Q: The target is an oxidoreductase from Thermoproteaceae, possibly a single domain of it: MKIYEVKGPCPELGVTLARIAAELGEGEEALVVSKWRYVINDLKNSASLLGLEIVAVQEQGDRVQVVVKKSRQALHL

The starting binder is an antibody Fv: VH: QITLKESGPTLVKPTQTLTLTCTVSGFSLTEYLVHWIRQPPGKALEWLGVILWDDFTNYNAAFMSRLTITKDNSKNQVVLTMNNMDPVDTATYYCARGKKLTTIIDYWGQGTLVTVSS VL: DIQMTQSPSSLSASVGDRVTITCKASQDIYDYLAWYQQKPGKAPKLLIYDADTLETGVPDRFSGSGYGTDFTFTISSLQPEDIATYFCQQTARFPLTFGQGTKLEIK

Here is the predicted structure of the unmutated complex.
């Protein structure tokens, strides 16, 4: 499983998601880690548009982890 | 040279708390993951959990009610604490390093046998 | 949890033989599989990760293949120093899980 760290506020999530979309194959899972809580809500709002499914979310103190999966087919816009 | 070494008691009584220390060398705990794994005699290896560079922990659900992993970056130490030990917890315990930004384990400690008996 | 089933549990072969060990996952793990070598009294050593990628410094007689649920580990020409237990591990999902191991002996 590949691990991607979101190191700052916006736009760091957008840059990271673009990397995930380019690097993950269809059906692969990755771990997104951050100390920035906005990542959870922003992923929930944008993941499907980028062809990503949220599989799991965990929080410990101010730190978050999100498991994402690259879908077989991105939404057509 | 990358090394990991487990240290702590080799004999623990039932209901006692086990504390094992993994002392690492050749890499920074601020950059790498450290896993704890055990192997009961004659059985497959069991993954216990991992601590990330930012202290986030992931535990195997089978152990998570009694398992804690902590670390001290300045001392190069990762600590496993397991409460309420039982004879079935008799195993060789390993600490191991993860590769950067993956869950792949690349270096293992030599392991330490912990026996739980009266 | 993803169960890893490894076969055979033990194997005896001659120097120069081709050795094959298999590992099967109960769920799709894509190519997220690692192979380890462990000699008695020593730490496990990573040989192969991502199913087919050789770890730096590992001899090229070791190889891996597979995708999804069925994986193969091969030693192309067995050497005396290859006496060990070999085990697979899935690296796709928590909890990480291991095969039970294959003990390799030389005749």
């Amino acid at each position: 499983m590949k691990i991607y760290e979101v190191k700052g506020p916006c736009p760091e999530l957008g840059v990271t998601l673009a990397r995930i979309a380019a690097e993950l194959g269809e059906g692969e899972e990755a771990l997104v880690v951050s100390k920035w809580r906005y990542v959870i809500n922003d992923l929930k709002n944008s993941a499907s548009l980028l062809g990503l499914e949220i599989v799991a979310v965990q929080e410990q103190g101010d730190r978050v982890q999100v498991v994402v999966k690259k879908s077989r087919q991105a939404l057509h816009l | 040279q990358i090394t990991l070494k487990e240290s702590g008691p080799t004999l623990v009584k039932p209901t006692q708390t086990l504390t094992l220390t993994c002392t690492v060398s050749g890499f920074s705990l601020t950059e790498y993951l450290v896993h704890w794994i055990r192997q009961p005699p004659g059985k497959a290896l069991e993954w216990l959990g991992v601590i990330l560079w930012d202290d986030f922990t992931n535990y195997n659900a089978a152990f998570m009610s009694r398992l804690t992993i902590t670390k001290d970056n300045s001392k190069n130490q990762v600590v496993l604490t397991m409460n309420n030990m039982d004879p079935v917890d008799t195993a060789t315990y390993y600490c191991a390093r993860g590769k950067k930004l993956t869950t792949i384990i690349d270096y293992w400690g030599q392991g330490t046998l912990v026996t739980v008996s009266s | 949890d993803i169960q890893m089933t490894q076969s055979p549990s033990s194997l005896s072969a001659s120097v120069g033989d081709r050795v094959t060990i298999t590992c099967k996952a109960s769920q799709d793990i894509y190519d997220y599989l690692a192979w380890y070598q462990q000699k008695p009294g020593k730490a496990p050593k990573l040989l192969i990760y991502d199913a087919d990628t050789l770890e730096t410094g590992v001899p090229d007689r070791f190889s891996g293949s597979g995708y999804g649920t069925d994986f193969t580990f091969t030693i192309s020409s067995l050497q005396p120093e290859d006496i060990a237990t070999y085990f697979c591990q899935q690296t796709a999902r928590f909890p990480l899980t291991f095969g039970q191991g294959t003990k390799l002996e030389i005749k």

Where do they meet?

A: The Fv covers the target's N-terminus, from M1 to E5, the stretch around G27 to E29, and strand residues from Q58 to Q65. Numbering is sequential along each chain; binder residues carry VH or VL, and bare names belong to the target. All structures and binding effects here are computed predictions, not laboratory measurements.

Q: Does VH W53K weaken binding?

A: Yes, it is predicted to. The tryptophan in CDR-H2 rests against E5, whereas lysine finds no lasting partner despite its complementary charge. The pose shifts, taking VH L33 off I3 and bringing VH D54 near both K7 and the like-charged E5. The broad ring probably helps seat the loop.

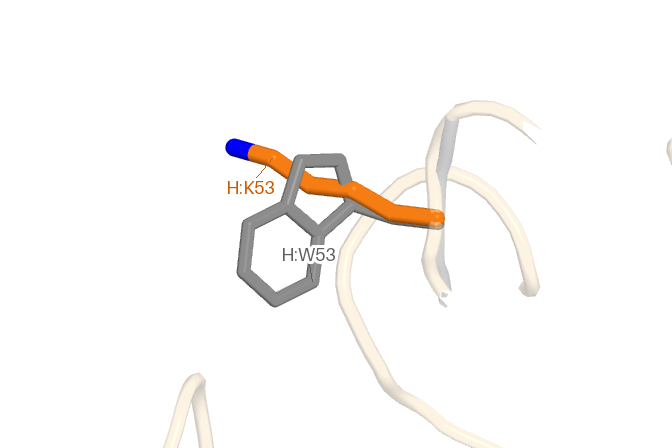
VH W53K, with the old binder laid onto the new pose: old side chains are gray, new ones orange and target residues blue, though none is near enough to appear here. Only one of the repeated predictions is pictured each time, with dashes for its possible hydrogen bonds; a bond that most other predictions lack is treated as absent in the text.

Q: Is binding diminished in the VL T91M + VL R93H variant?

A: Yes, greatly diminished in the model. In the parent's CDR-L3, VL T91 makes a backbone hydrogen bond with M1, and VL R93 forms a salt bridge with E29. The variant cannot be placed reliably on the target, and neither mutation can be blamed alone.

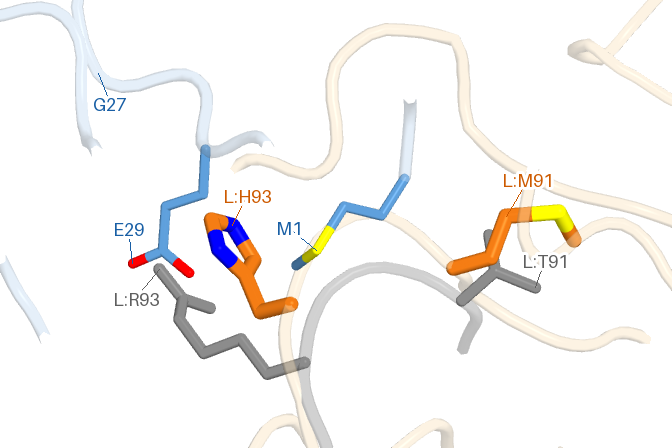
VL T91M + VL R93H beside target M1, G27 and E29.

Q: Does VH D54E retain less affinity than the parent?

A: Yes, its predicted affinity is lower. Glutamate keeps the backbone hydrogen bond to R63 but loses aspartate's packing and salt bridge there, instead pairing with K35 and approaching the acidic E5. VH F56 also leaves Q58, E59 and Q60, so the longer side chain seems to disturb its CDR-H2 neighbours.

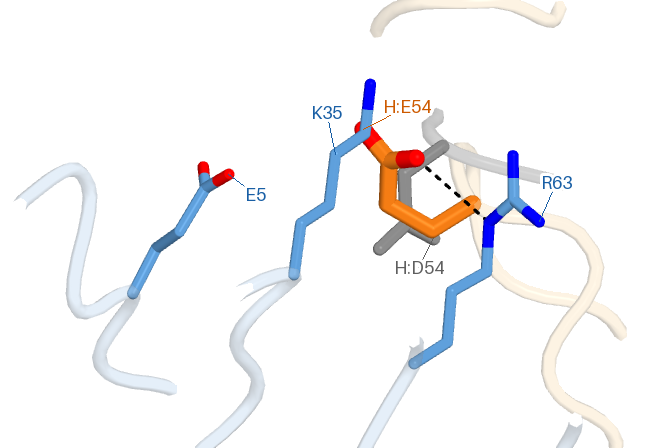
VH D54E with target E5, K35 and R63.

Q: Does VH L33S weaken binding?

A: Yes, the predicted loss is large. This CDR-H1 leucine lies against I3, and with serine no dependable binding pose emerges. A small polar group is presumably a poor substitute for hydrophobic contact with an isoleucine.

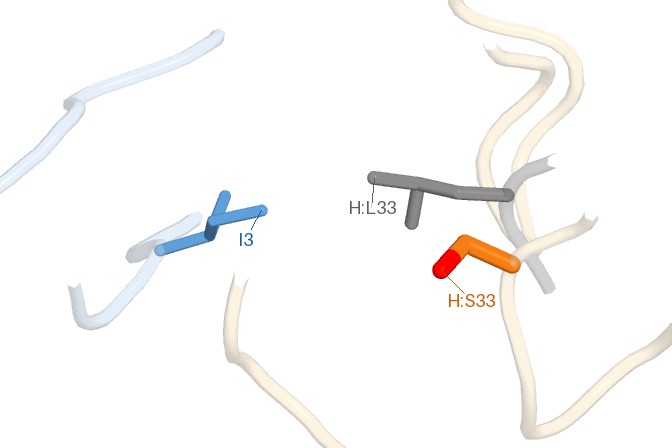
VH L33S next to target I3.

Q: Is binding diminished with VH T103A?

A: Yes, modelled binding is diminished. This CDR-H3 threonine pairs backbones with M1, packs against it and adds a side-chain hydrogen bond to its backbone. Alanine, with no hydroxyl, keeps only the backbone pairing. VH L33 also loses I3, while VL Y30 gains a bond to the E28 backbone.

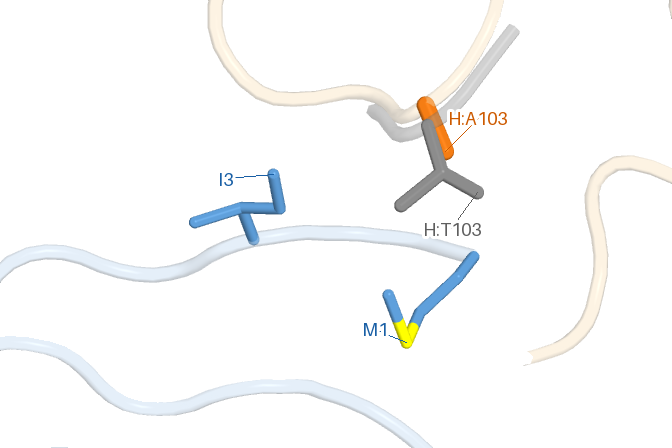
VH T103A with target M1 and I3.

Q: Does VL T91R retain less affinity than the parent?

A: Yes, far less is expected. The parent's backbone bond to M1 gives way to a complex with no trustworthy pose. A long cationic side chain may sit badly near the target's N-terminus and K2, though no contacts are available to confirm this.

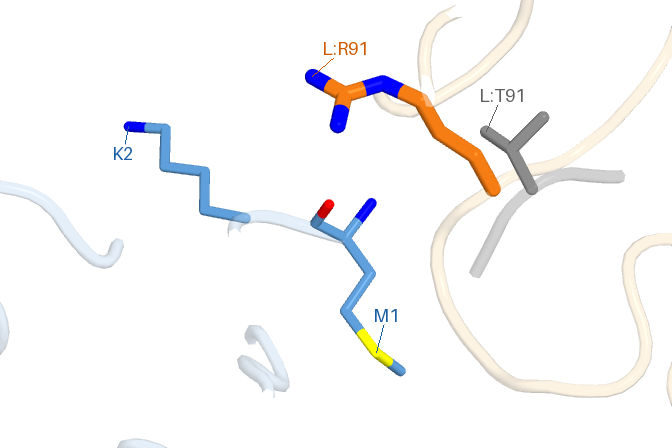
VL T91R near target M1 and K2.

Q: Does VH L101N + VL T91H weaken binding?

A: No, it strengthens predicted binding, and this variant becomes the parent. VH N101 in CDR-H3 preserves the backbone pairing with I3, as VL H91 does with M1. The only new feature is VL D31 close to the like-charged E28, so the contacts do not explain the gain, and neither mutation can claim it alone.

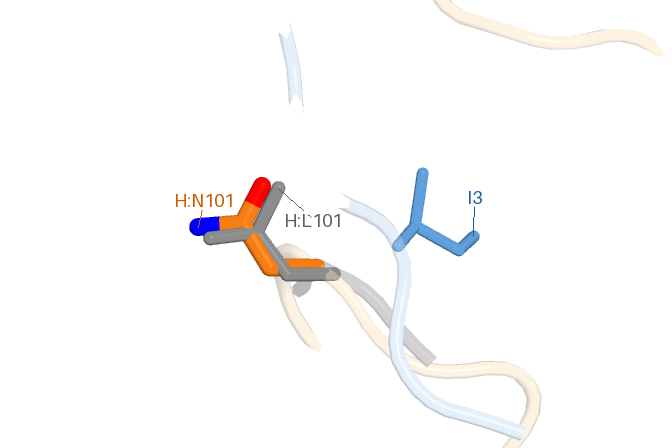
VH L101N beside target I3.

Q: Is binding diminished in the VH F56Y + VH T103M variant?

A: Yes, computed binding falls. Phenylalanine spreads over Q58 to Q60 and R63 to Q65; tyrosine keeps only Q58 and Q65 of these and adds L31. Methionine reaches I3 but gives up threonine's side-chain hold on M1. VH N58 also loses its bond to Q65, and new contacts from VH L52 and VL Y30 apparently do not compensate. Either mutation could be responsible.

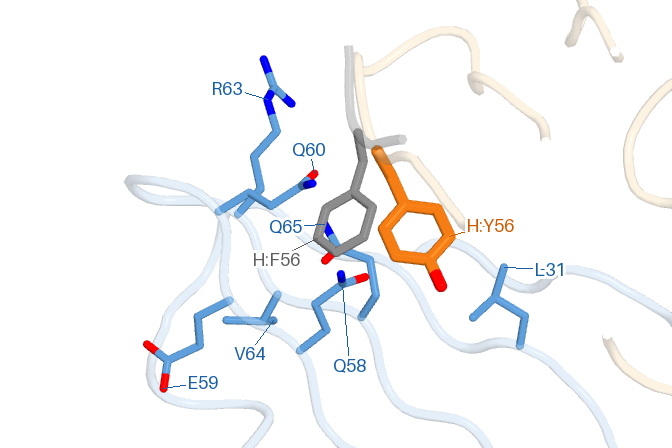
VH F56Y with target L31, Q58 to Q60 and R63 to Q65.

Q: Does VH T103A, made in the current parent, retain less affinity?

A: Yes, much less in the prediction. Again the backbone pairing with M1 survives while the hydroxyl bond and packing disappear, although VL F94 gains contact with M1. A loss in both backgrounds suggests that the threonine side chain itself matters.

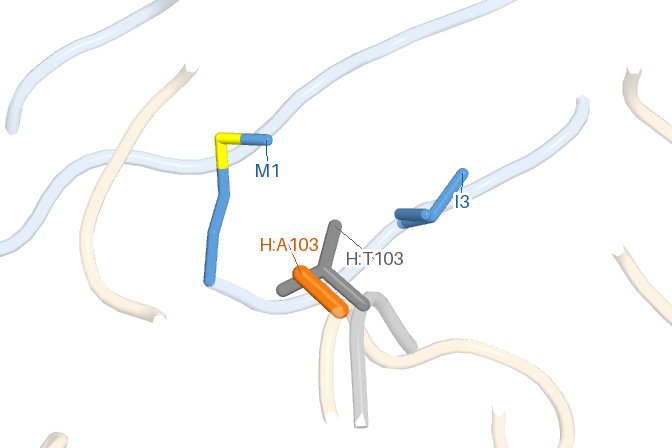
VH T103A beside target M1 and I3.

Q: Does VH D54N weaken binding?

A: Yes, in the model it does. Asparagine keeps the backbone bond to R63 but no longer packs against it, and VH F56 comes away from Q58 to Q60, even as VH T57 gains a bond to Q65. Since the size barely changes, aspartate's charge may help position this loop.

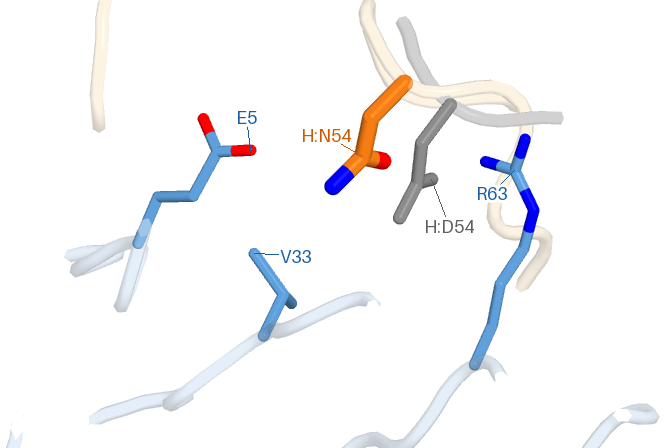
VH D54N with target E5, V33 and R63.

Q: Is binding diminished with VL R93K?

A: No, predicted binding is essentially undiminished. Lysine reproduces arginine's packing and salt bridge with E29, as suits another long, positive side chain. With no clear gain, the parent keeps arginine.

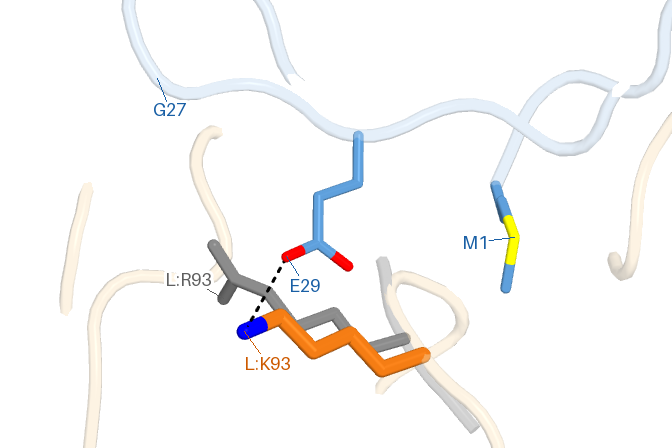
VL R93K near target M1, G27 and E29.

Q: Does VH N58S retain less affinity than the parent?

A: Yes, it is expected to retain less. Both asparagine and serine hydrogen-bond to Q65 from CDR-H2, and VL F94 gains contact with M1, so the contacts leave the loss unexplained.

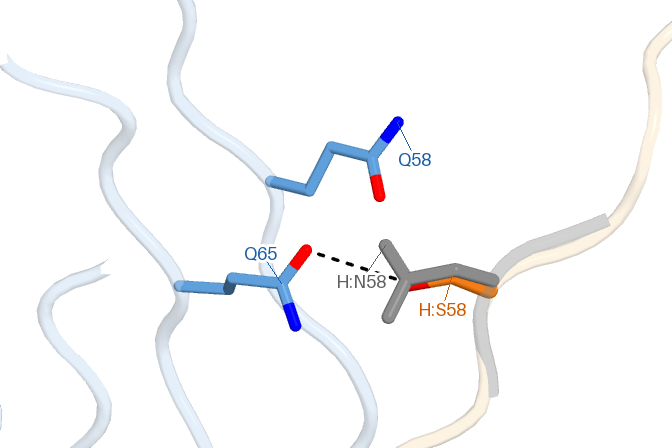
VH N58S beside target Q58 and Q65.

Q: Does VL Y32N weaken binding?

A: No, modelled binding strengthens, and the mutation is carried forward. Tyrosine in CDR-L1 both leans on E28 and hydrogen-bonds to it, while asparagine keeps just the hydrogen bond. A compact amide may satisfy this carboxylate without shielding it from water.

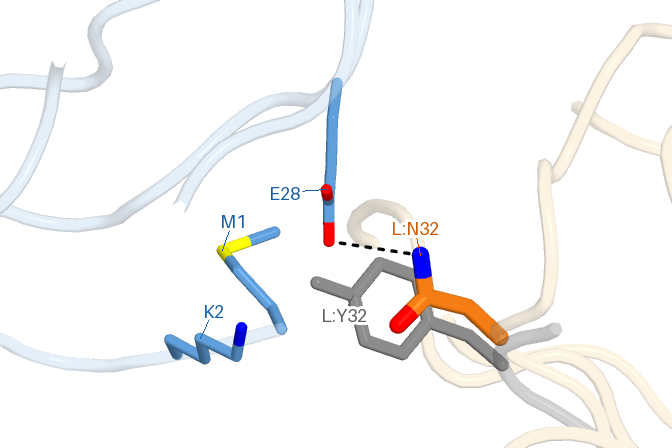
VL Y32N with target M1, K2 and E28.

Q: Is binding diminished in the VH F56H + VH T102A variant?

A: Yes, sharply, according to the prediction. Histidine touches V33, R63 and Q65 and bonds to the V64 backbone, but abandons Q58 to Q60. VH D54 stops packing against R63 and nears the like-charged E5. In CDR-H3, both VH T102 and its replacement only graze the target's N-terminal residues. The larger contact changes are in CDR-H2, but the two effects cannot be separated.

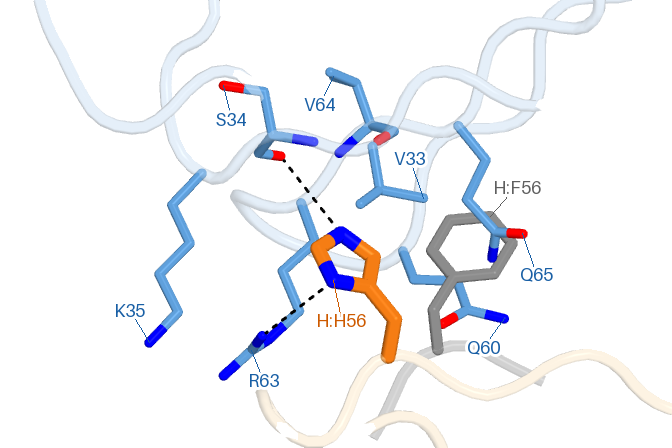
VH F56H with target V33 to K35, Q60 and R63 to Q65.

Q: Does VL Y30Q retain less affinity than the parent?

A: No, it is predicted to hold more, and it becomes the parent. Glutamine stays against E28 but drops tyrosine's packing and hydrogen bond at G27. Lost contacts do not explain a gain, though a flexible polar side chain may suit the acidic surface facing CDR-L1 better than a ring.

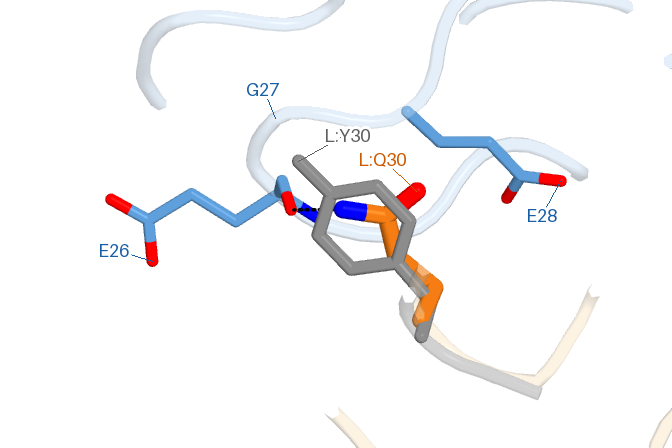
VL Y30Q beside target E26, G27 and E28.

Q: Does VL R93N weaken binding?

A: No, computed binding looks about the same, and the parent stays. A hydrogen bond to E29 replaces the salt bridge and packing, and VL F94 loses contact with M1. A neutral polar partner for E29 appears to be enough.

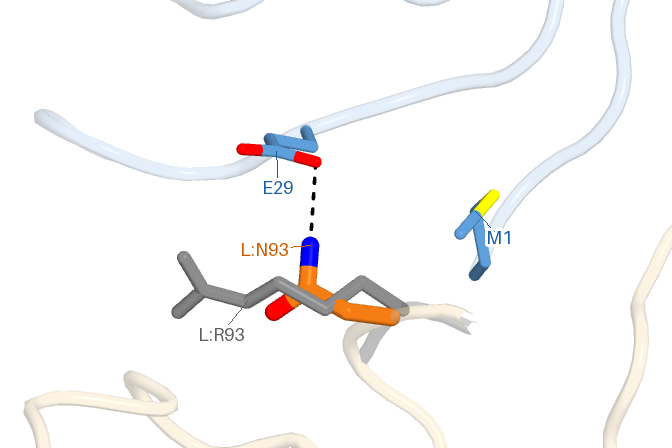
VL R93N with target M1 and E29.

Q: Is binding diminished with VH D54Q + VH T103M?

A: Yes, the model has it diminished. Glutamine keeps the backbone bond to R63 but moves its packing to E5, which it also hydrogen-bonds. Methionine lies against M1 and I3 but cannot supply threonine's hydroxyl bond. VH F56 trades Q58 to Q60 for V33, echoing the displacement seen with other replacements of VH D54, although neither mutation is isolated here.

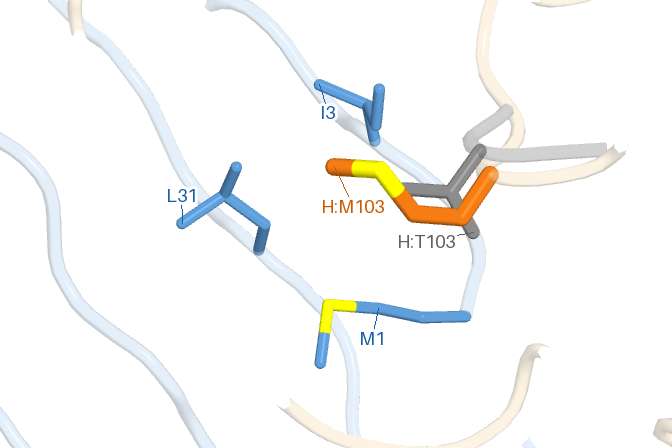
VH T103M near target M1, I3 and L31.

Q: Does VH D54N retain less affinity than the present parent?

A: Yes, predicted affinity drops again. The backbone bond to R63 remains, the packing against it goes, and VH F56 loses Q58 and E59. The repetition supports the idea that aspartate helps hold its aromatic neighbour in place.

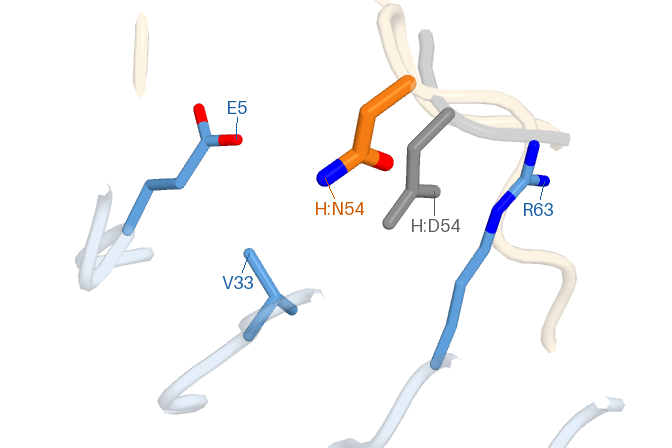
VH D54N beside target E5, V33 and R63.

Q: Which design comes out best overall?

A: The one carrying VH L101N + VL Y30Q + VL Y32N + VL T91H. It is predicted to bind far better than the start, with a confidently modelled interface: VH: QITLKESGPTLVKPTQTLTLTCTVSGFSLTEYLVHWIRQPPGKALEWLGVILWDDFTNYNAAFMSRLTITKDNSKNQVVLTMNNMDPVDTATYYCARGKKNTTIIDYWGQGTLVTVSS VL: DIQMTQSPSSLSASVGDRVTITCKASQDIQDNLAWYQQKPGKAPKLLIYDADTLETGVPDRFSGSGYGTDFTFTISSLQPEDIATYFCQQHARFPLTFGQGTKLEIK

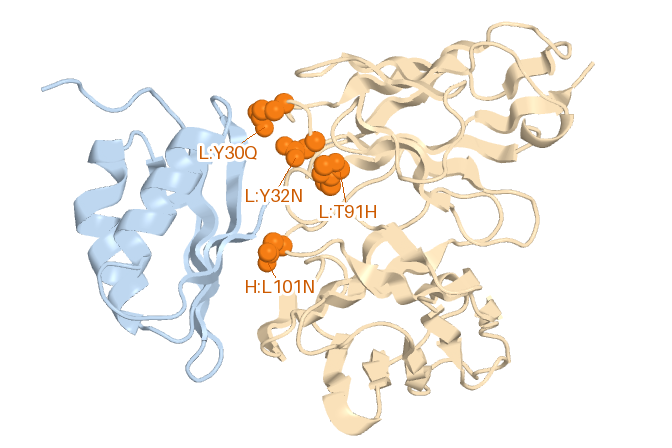
The whole final complex, with the target pale blue, the binder pale orange and the side chains that differ from the start as orange spheres.

Q: What does this target want from a binder?

A: The predictions favor a firm hold on its N-terminus: backbone pairing from VH N101 to I3, and from VH T103 and VL H91 to M1. They prefer VH T103, with its hydroxyl, to alanine, and the hydrophobic VH L33 to serine. VH N101 and VL H91 are supported only as a pair, while VL T91R is one to avoid.

In CDR-H2, they favor aromatic VH W53 by I3 and E5, short acidic VH D54 at R63, the VH N58 amide at Q65, and VH F56 spread across the strands, with VH T57 bonding to Q60. Every variant that pulls VH F56 off part of Q58 to Q60 fares worse, even when new contacts appear.

Around the acidic E28, they favor neutral amides, VL Q30 and VL N32, over tyrosines. Opposite E29, arginine, lysine and asparagine serve about equally, so a polar partner seems sufficient there, with or without a charge.